Engineer: The target is a PIN domain-containing protein from Haloferacales, or possibly one domain of it. Its site spans strands, a helix and an acidic loop.

The target sequence is: MTLVDSLPTRPLDDGEVAALNRSDAVELAIAVDDDDTPTDAVLLATASWVKALLLTDDGWEVVETVSLDDVERYEALRVCEETVRDARADE

The starting design is an 89-residue minibinder: SEEERVKREMRRILEEIRREDDPERLNRLYNRLMELARRLIRIKERRRGIPPGRSSKARALKVAEEKKESDPEFASDILLYIAERLVEN

How do they meet?

Analyst: All structures and binding effects here are model predictions, so experiments might show something different. The binder's second helix reaches target Asp35 through Arg47 and Arg48. Its third lies against the strands, with Ser56 hydrogen-bonding to the backbone of target Ala31 and Lys67 pairing with target Glu27. Its fourth, carrying Phe74, Ile78 and Tyr81, covers parts of both the strands and the helix.

Engineer: For the first step, could you check whether Lys57Tyr gives the target a stronger partner than the starting design?

Analyst: No, an equivalent one is predicted. In the third helix, lysine only grazes target Ala31 and Asp33. Tyrosine rests against target Ile30 and Asp34, with a backbone hydrogen bond to the latter, but binder Asp77 loses its salt bridge to target Arg73. These changes may cancel. The starting design remains the parent sequence.

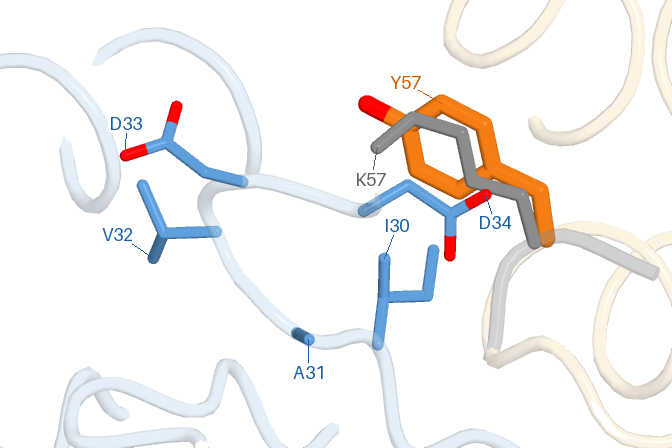
Lys57Tyr beside target Ile30, Ala31 and Asp34, with the old side chain gray, the new one orange and target residues blue. The close-ups each come from a single predicted structure, whose polar contacts are dashed; the text counts only contacts that most of the models share.

Engineer: Does the Arg47Asn/Glu88Trp variant bind less well than the parent sequence?

Analyst: No, about as well in the predictions. Asn47 gives up arginine's salt bridge to target Asp35, while position 88, in the fourth helix, makes no lasting contact with either side chain. That bridge seems dispensable, at least in this pairing. Neither mutation is kept.

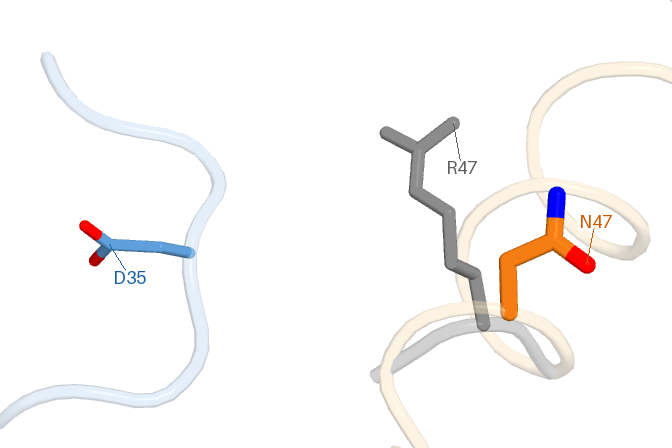
Arg47Asn near target Asp35.

Engineer: Does Asn89Asp make the association less stable?

Analyst: No, computed stability is about the same. The binder's last residue goes from brushing target Asp34 to lying against it, which brings negative charges together. Closer contact may offset the repulsion, and the parent sequence stays.

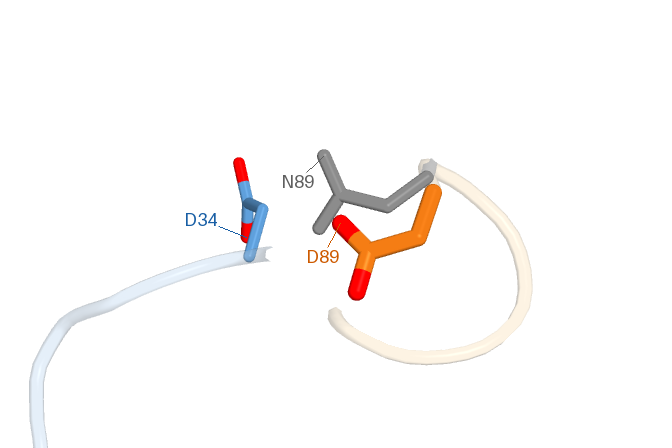
Asn89Asp next to target Asp34.

Engineer: What's the verdict on Arg85Glu?

Analyst: Neutral, with predicted binding essentially unchanged. This fourth-helix arginine forms a salt bridge with target Glu81. Glutamate sits near that like charge but pairs with the target's own Arg85. Having both charges nearby probably lets the target accommodate the reversal. The binder keeps arginine.

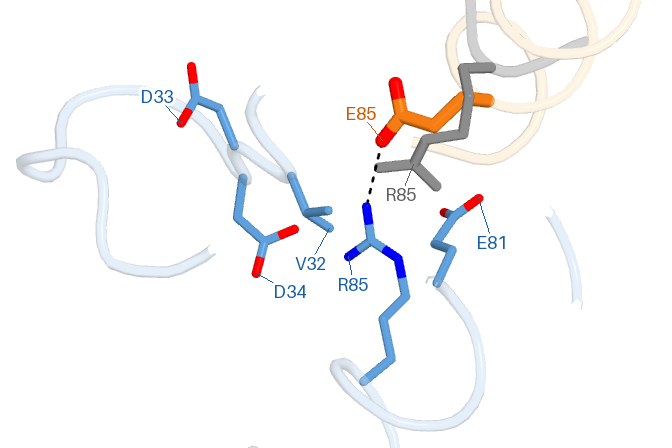
Arg85Glu with target Asp34, Glu81 and Arg85.

Engineer: Could you check whether Tyr81Phe makes a stronger partner?

Analyst: Yes, a stronger one is predicted. Binder Tyr81 nestles among target Ile30, Leu43, Tyr74, Leu77 and Arg78 and hydrogen-bonds to target Glu81. Phenylalanine loses that bond and the Arg78 contact, but still touches the rest, Glu81 included. In such a nonpolar pocket, taking a hydroxyl out of water may cost more than its hydrogen bond repays. Phe81 joins the parent sequence.

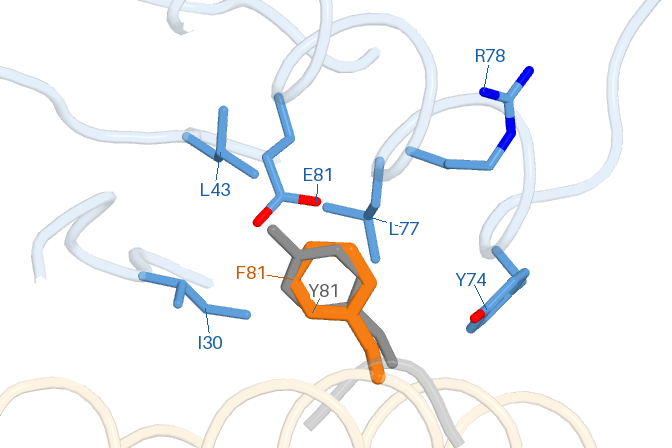
Tyr81Phe among target Ile30, Leu43, Tyr74, Leu77, Arg78 and Glu81.

Engineer: Does Arg48Lys/Arg85Lys bind less well than this new parent sequence?

Analyst: Yes, far less well, according to the predictions. At position 48, a hydrogen bond to the backbone of target Asp35 gives way to a salt bridge with its side chain. Lys85 still pairs with target Glu81 but comes near the positive target Arg85. Elsewhere, binder Lys67 loses its bridge to target Glu27, while binder Lys57 gains one to target Asp34. Preserving charge apparently isn't enough, though neither mutation can be blamed alone. Both are dropped.

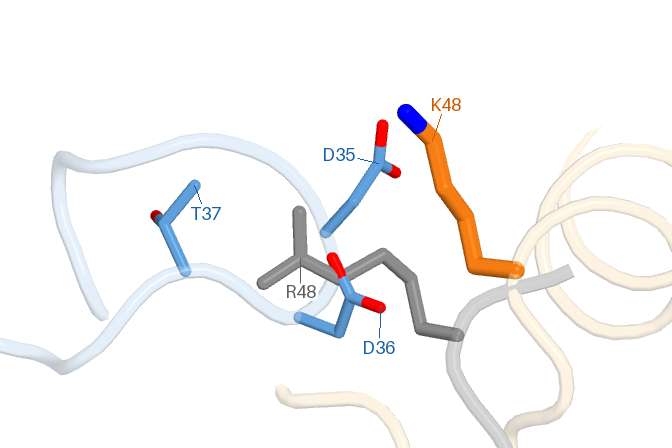
Arg48Lys beside target Asp35, Asp36 and Thr37.

Engineer: Does Asp77Asn destabilize the association?

Analyst: Yes, the modelled association becomes less stable. Either side chain at this fourth-helix position leans on target Tyr74, so the local contact doesn't explain it. Farther away, binder Arg48, Ser56 and Lys67 lose contacts with target Asp35, Ile30 and Glu27, respectively, suggesting a shift in how the binder sits. The parent sequence stands.

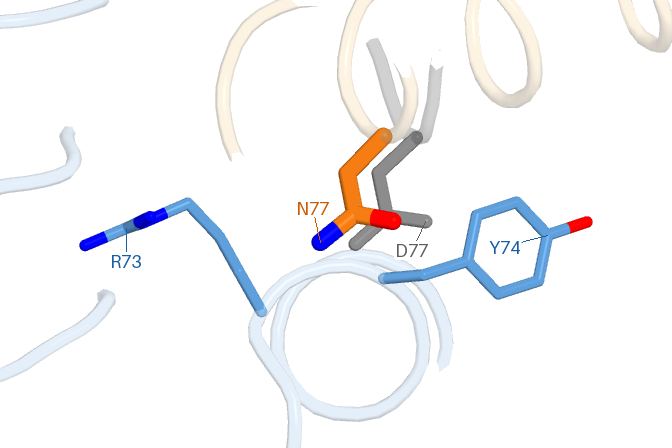
Asp77Asn with target Arg73 and Tyr74.

Engineer: What's the verdict on Ala60Asp?

Analyst: Unfavourable, with weaker predicted binding. Alanine in the third helix sits against target Ile30. Aspartate does too, which probably puts a charge where it is poorly solvated. Binder Ser56 also trades its bond to the target's Ala31 backbone for bonds to target Asp35. Ala60 stays.

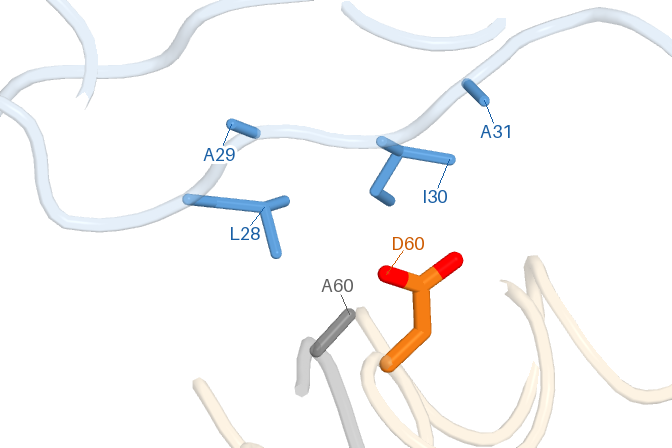
Ala60Asp facing target Leu28, Ala29, Ile30 and Ala31.

Engineer: Would Asp21Glu/Ser56Phe give the target a stronger partner?

Analyst: No, a much weaker one is expected. Loop position 21 has no steady contact before or after. Phe56 keeps touching target Ile30 and Ala31 and reaches Thr39 and Val42, but serine's hydrogen bond to the Ala31 backbone is gone, as is binder Lys67's salt bridge. Position 56 is the likelier cause, though this step doesn't isolate it. Neither mutation carries forward.

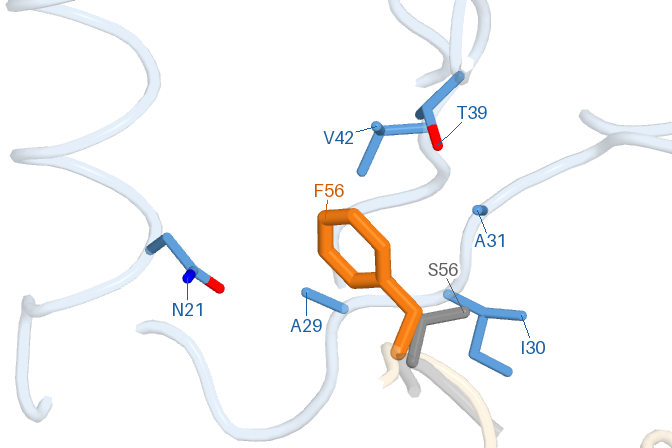
Ser56Phe near target Ile30, Ala31, Thr39 and Val42.

Engineer: Does the Ser56Val variant bind less well than the parent sequence?

Analyst: Yes, it is predicted to bind far less well. No reliable bound arrangement emerges, so I can't describe valine's contacts. It is branched and lacks a hydroxyl, which suggests that this spot against the target backbone needs serine's small size, its hydrogen bond, or both. Serine is retained.

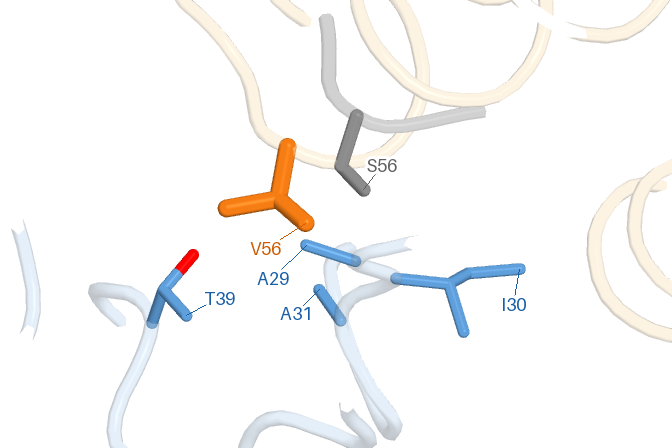
Ser56Val with target Ala29, Ile30, Ala31 and Thr39.

Engineer: Does Asp77Asn/Ile78Val make the association less stable?

Analyst: No, it becomes more stable in the predictions. Val78 touches target Leu28, as isoleucine does. Asn77 keeps the contact with target Tyr74, and now also bonds to its backbone and meets target Arg73. Binder Glu73 gains a salt bridge to that arginine. Since Asp77Asn alone is unfavourable, the smaller valine may let the fourth helix settle where asparagine can form its bond. Valine isn't tried alone, and both enter the parent sequence.

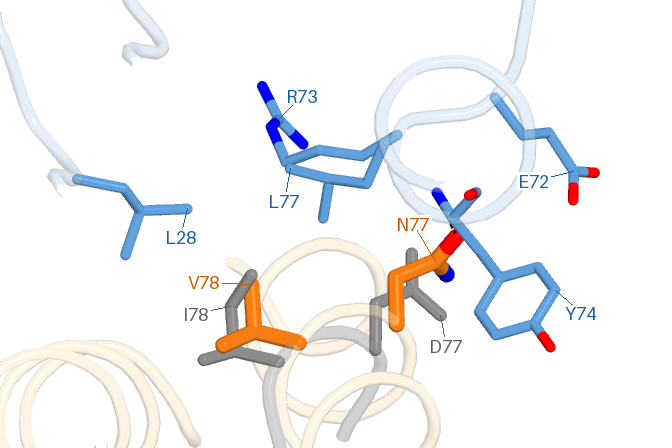
Asp77Asn/Ile78Val beside target Leu28, Arg73 and Tyr74.

Engineer: What's the verdict on Lys44Tyr/Phe74Asp?

Analyst: Strongly unfavourable, with much weaker computed binding. Lys44, in the second helix, only skims target Asp35, and tyrosine finds no steady partner. Binder Phe74 covers target Glu27, Leu28 and Arg73, whereas aspartate offers just a salt bridge to Arg73. Binder Asn77 also loses its hydrogen bond. Removing the ring is the plausible cause, though the mutations come together. Both are discarded.

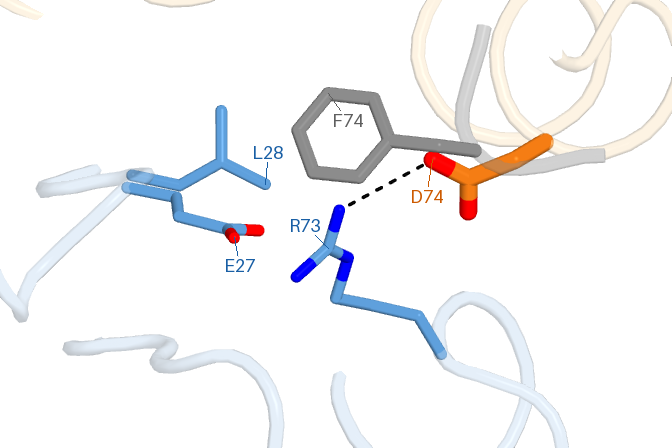
Phe74Asp near target Glu27, Leu28 and Arg73.

Engineer: Can you check whether Arg59Val gives a stronger partner than the parent sequence?

Analyst: No, the prediction is a weaker one. Neither residue at this third-helix position holds on to the target, and binder Glu73 merely moves away from the like charge of target Glu72. The contacts don't account for the result, though valine's lower preference for helices might. Arg59 stays.

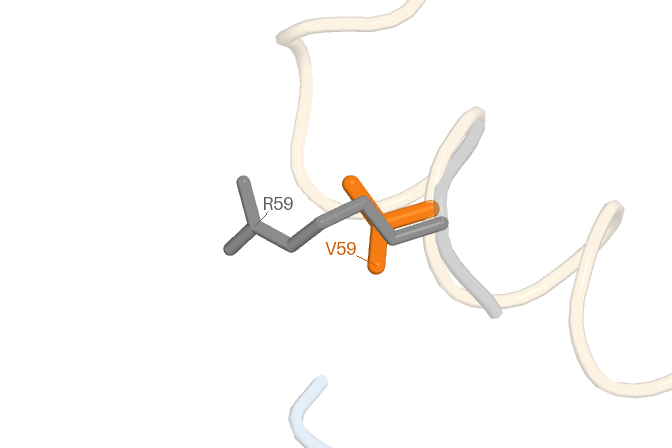
Arg59Val, with no target residue close enough to draw.

Engineer: Does the Met34Phe variant bind less well?

Analyst: No, it is predicted to bind better. Position 34, in the second helix, has no lasting target contact in either form. However, binder Arg48 shifts its packing from target Asp35 to Asp34 and Asp36, and binder Ile50 settles against Asp35. Phenylalanine may alter the binder's internal packing and thereby its approach to the acidic loop. Phe34 is carried forward.

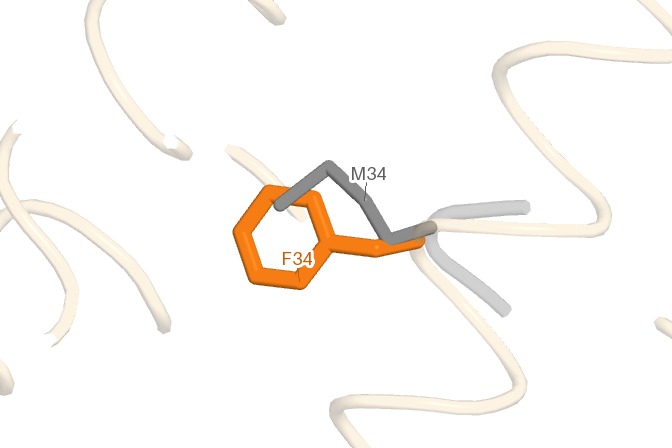
Met34Phe, with no target residue within drawing range.

Engineer: Does Phe74Tyr make the complex less stable?

Analyst: No, modelled stability is about level. The ring still lies on target Glu27 and Arg73, and gains a hydrogen bond to Glu27 while losing touch with target Leu28. That looks like an even trade, and the parent sequence keeps phenylalanine.

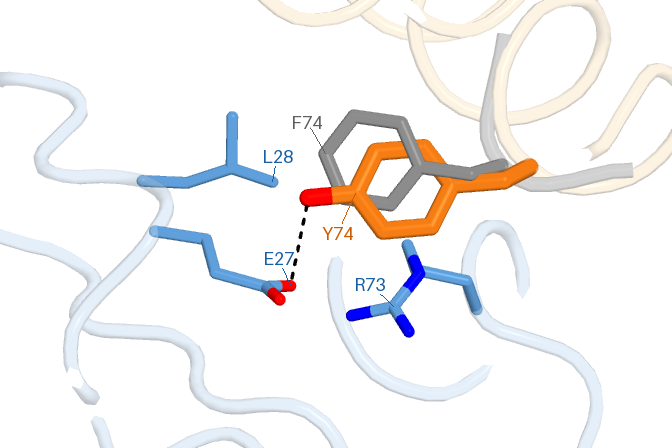
Phe74Tyr with target Glu27, Leu28 and Arg73.

Engineer: And the verdict on Phe74Glu?

Analyst: Unfavourable, with far weaker binding predicted. Glutamate touches target Arg73 and forms a salt bridge with it, but leaves target Glu27 and Leu28. Binder Arg48 and Ile50 also lose packing against the acidic loop. A charge pair seems a poor substitute for the ring's broad surface, so Phe74 remains.

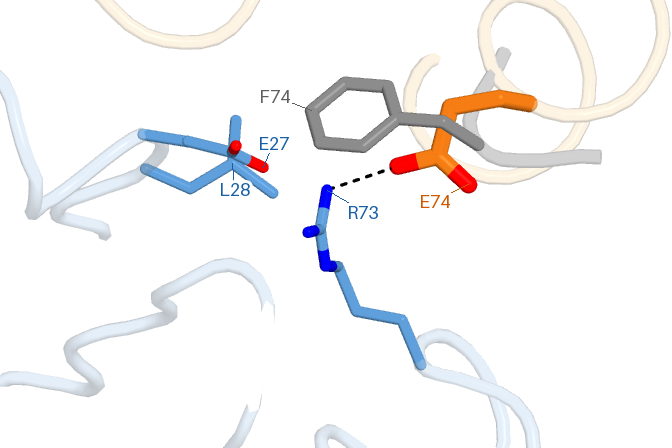
Phe74Glu beside target Glu27, Leu28 and Arg73.

Engineer: Could you check whether Phe74Ser/Glu84Asp gives the target a stronger partner?

Analyst: No, a far weaker one is predicted, with no dependable placement on the target. In the parent sequence, fourth-helix Glu84 touches and hydrogen-bonds to target Tyr74. The shorter aspartate may not reach, and serine removes the ring that covers target Glu27, Leu28 and Arg73. Their effects can't be separated, and neither is kept.

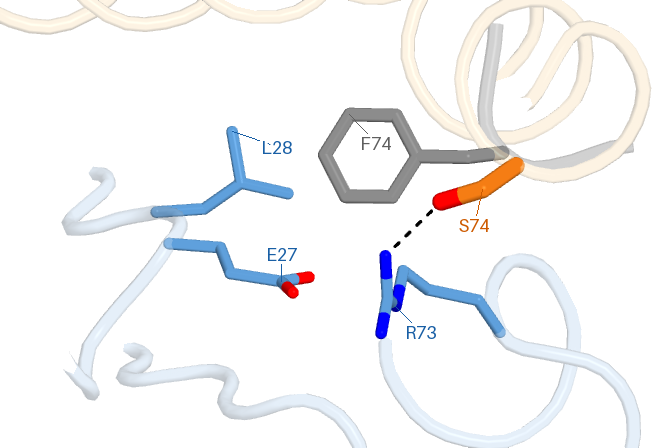
Phe74Ser with target Glu27, Leu28 and Arg73.

Engineer: Which design comes out best overall?

Analyst: The one carrying Met34Phe/Asp77Asn/Ile78Val/Tyr81Phe. It is predicted to bind far better than the starting design, with a confidently modelled interface.

Its sequence is: SEEERVKREMRRILEEIRREDDPERLNRLYNRLFELARRLIRIKERRRGIPPGRSSKARALKVAEEKKESDPEFASNVLLFIAERLVEN

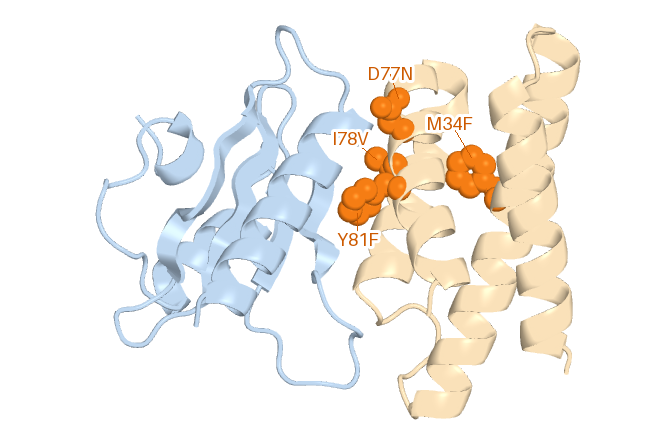
The final complex, with the target pale blue, the binder pale orange and side chains that differ from the start as orange spheres.

Engineer: So what does this target want from a binder?

Analyst: The predictions favour aromatic anchors on the fourth helix. Binder position 81 prefers phenylalanine to tyrosine in the pocket lined by target Ile30, Leu43, Tyr74 and Leu77. Binder position 74 accepts either ring over target Glu27 and Arg73. Between these anchors, Asn77 is favoured together with Val78, bonding to the backbone of target Tyr74.

Against target Ile30 and Ala31, they favour small residues: a hydrogen-bonding serine at binder position 56 and alanine at 60. Binder Arg48 engages the acidic loop, and Phe34 appears to help indirectly.

They disfavour acidic replacements for the ring at binder position 74, larger nonpolar residues at 56, aspartate at 60, valine at 59, and swapping both Arg48 and Arg85 for lysine. A new salt bridge is no assurance of better predicted binding, especially when it comes at the expense of close packing or a bond to the target's backbone.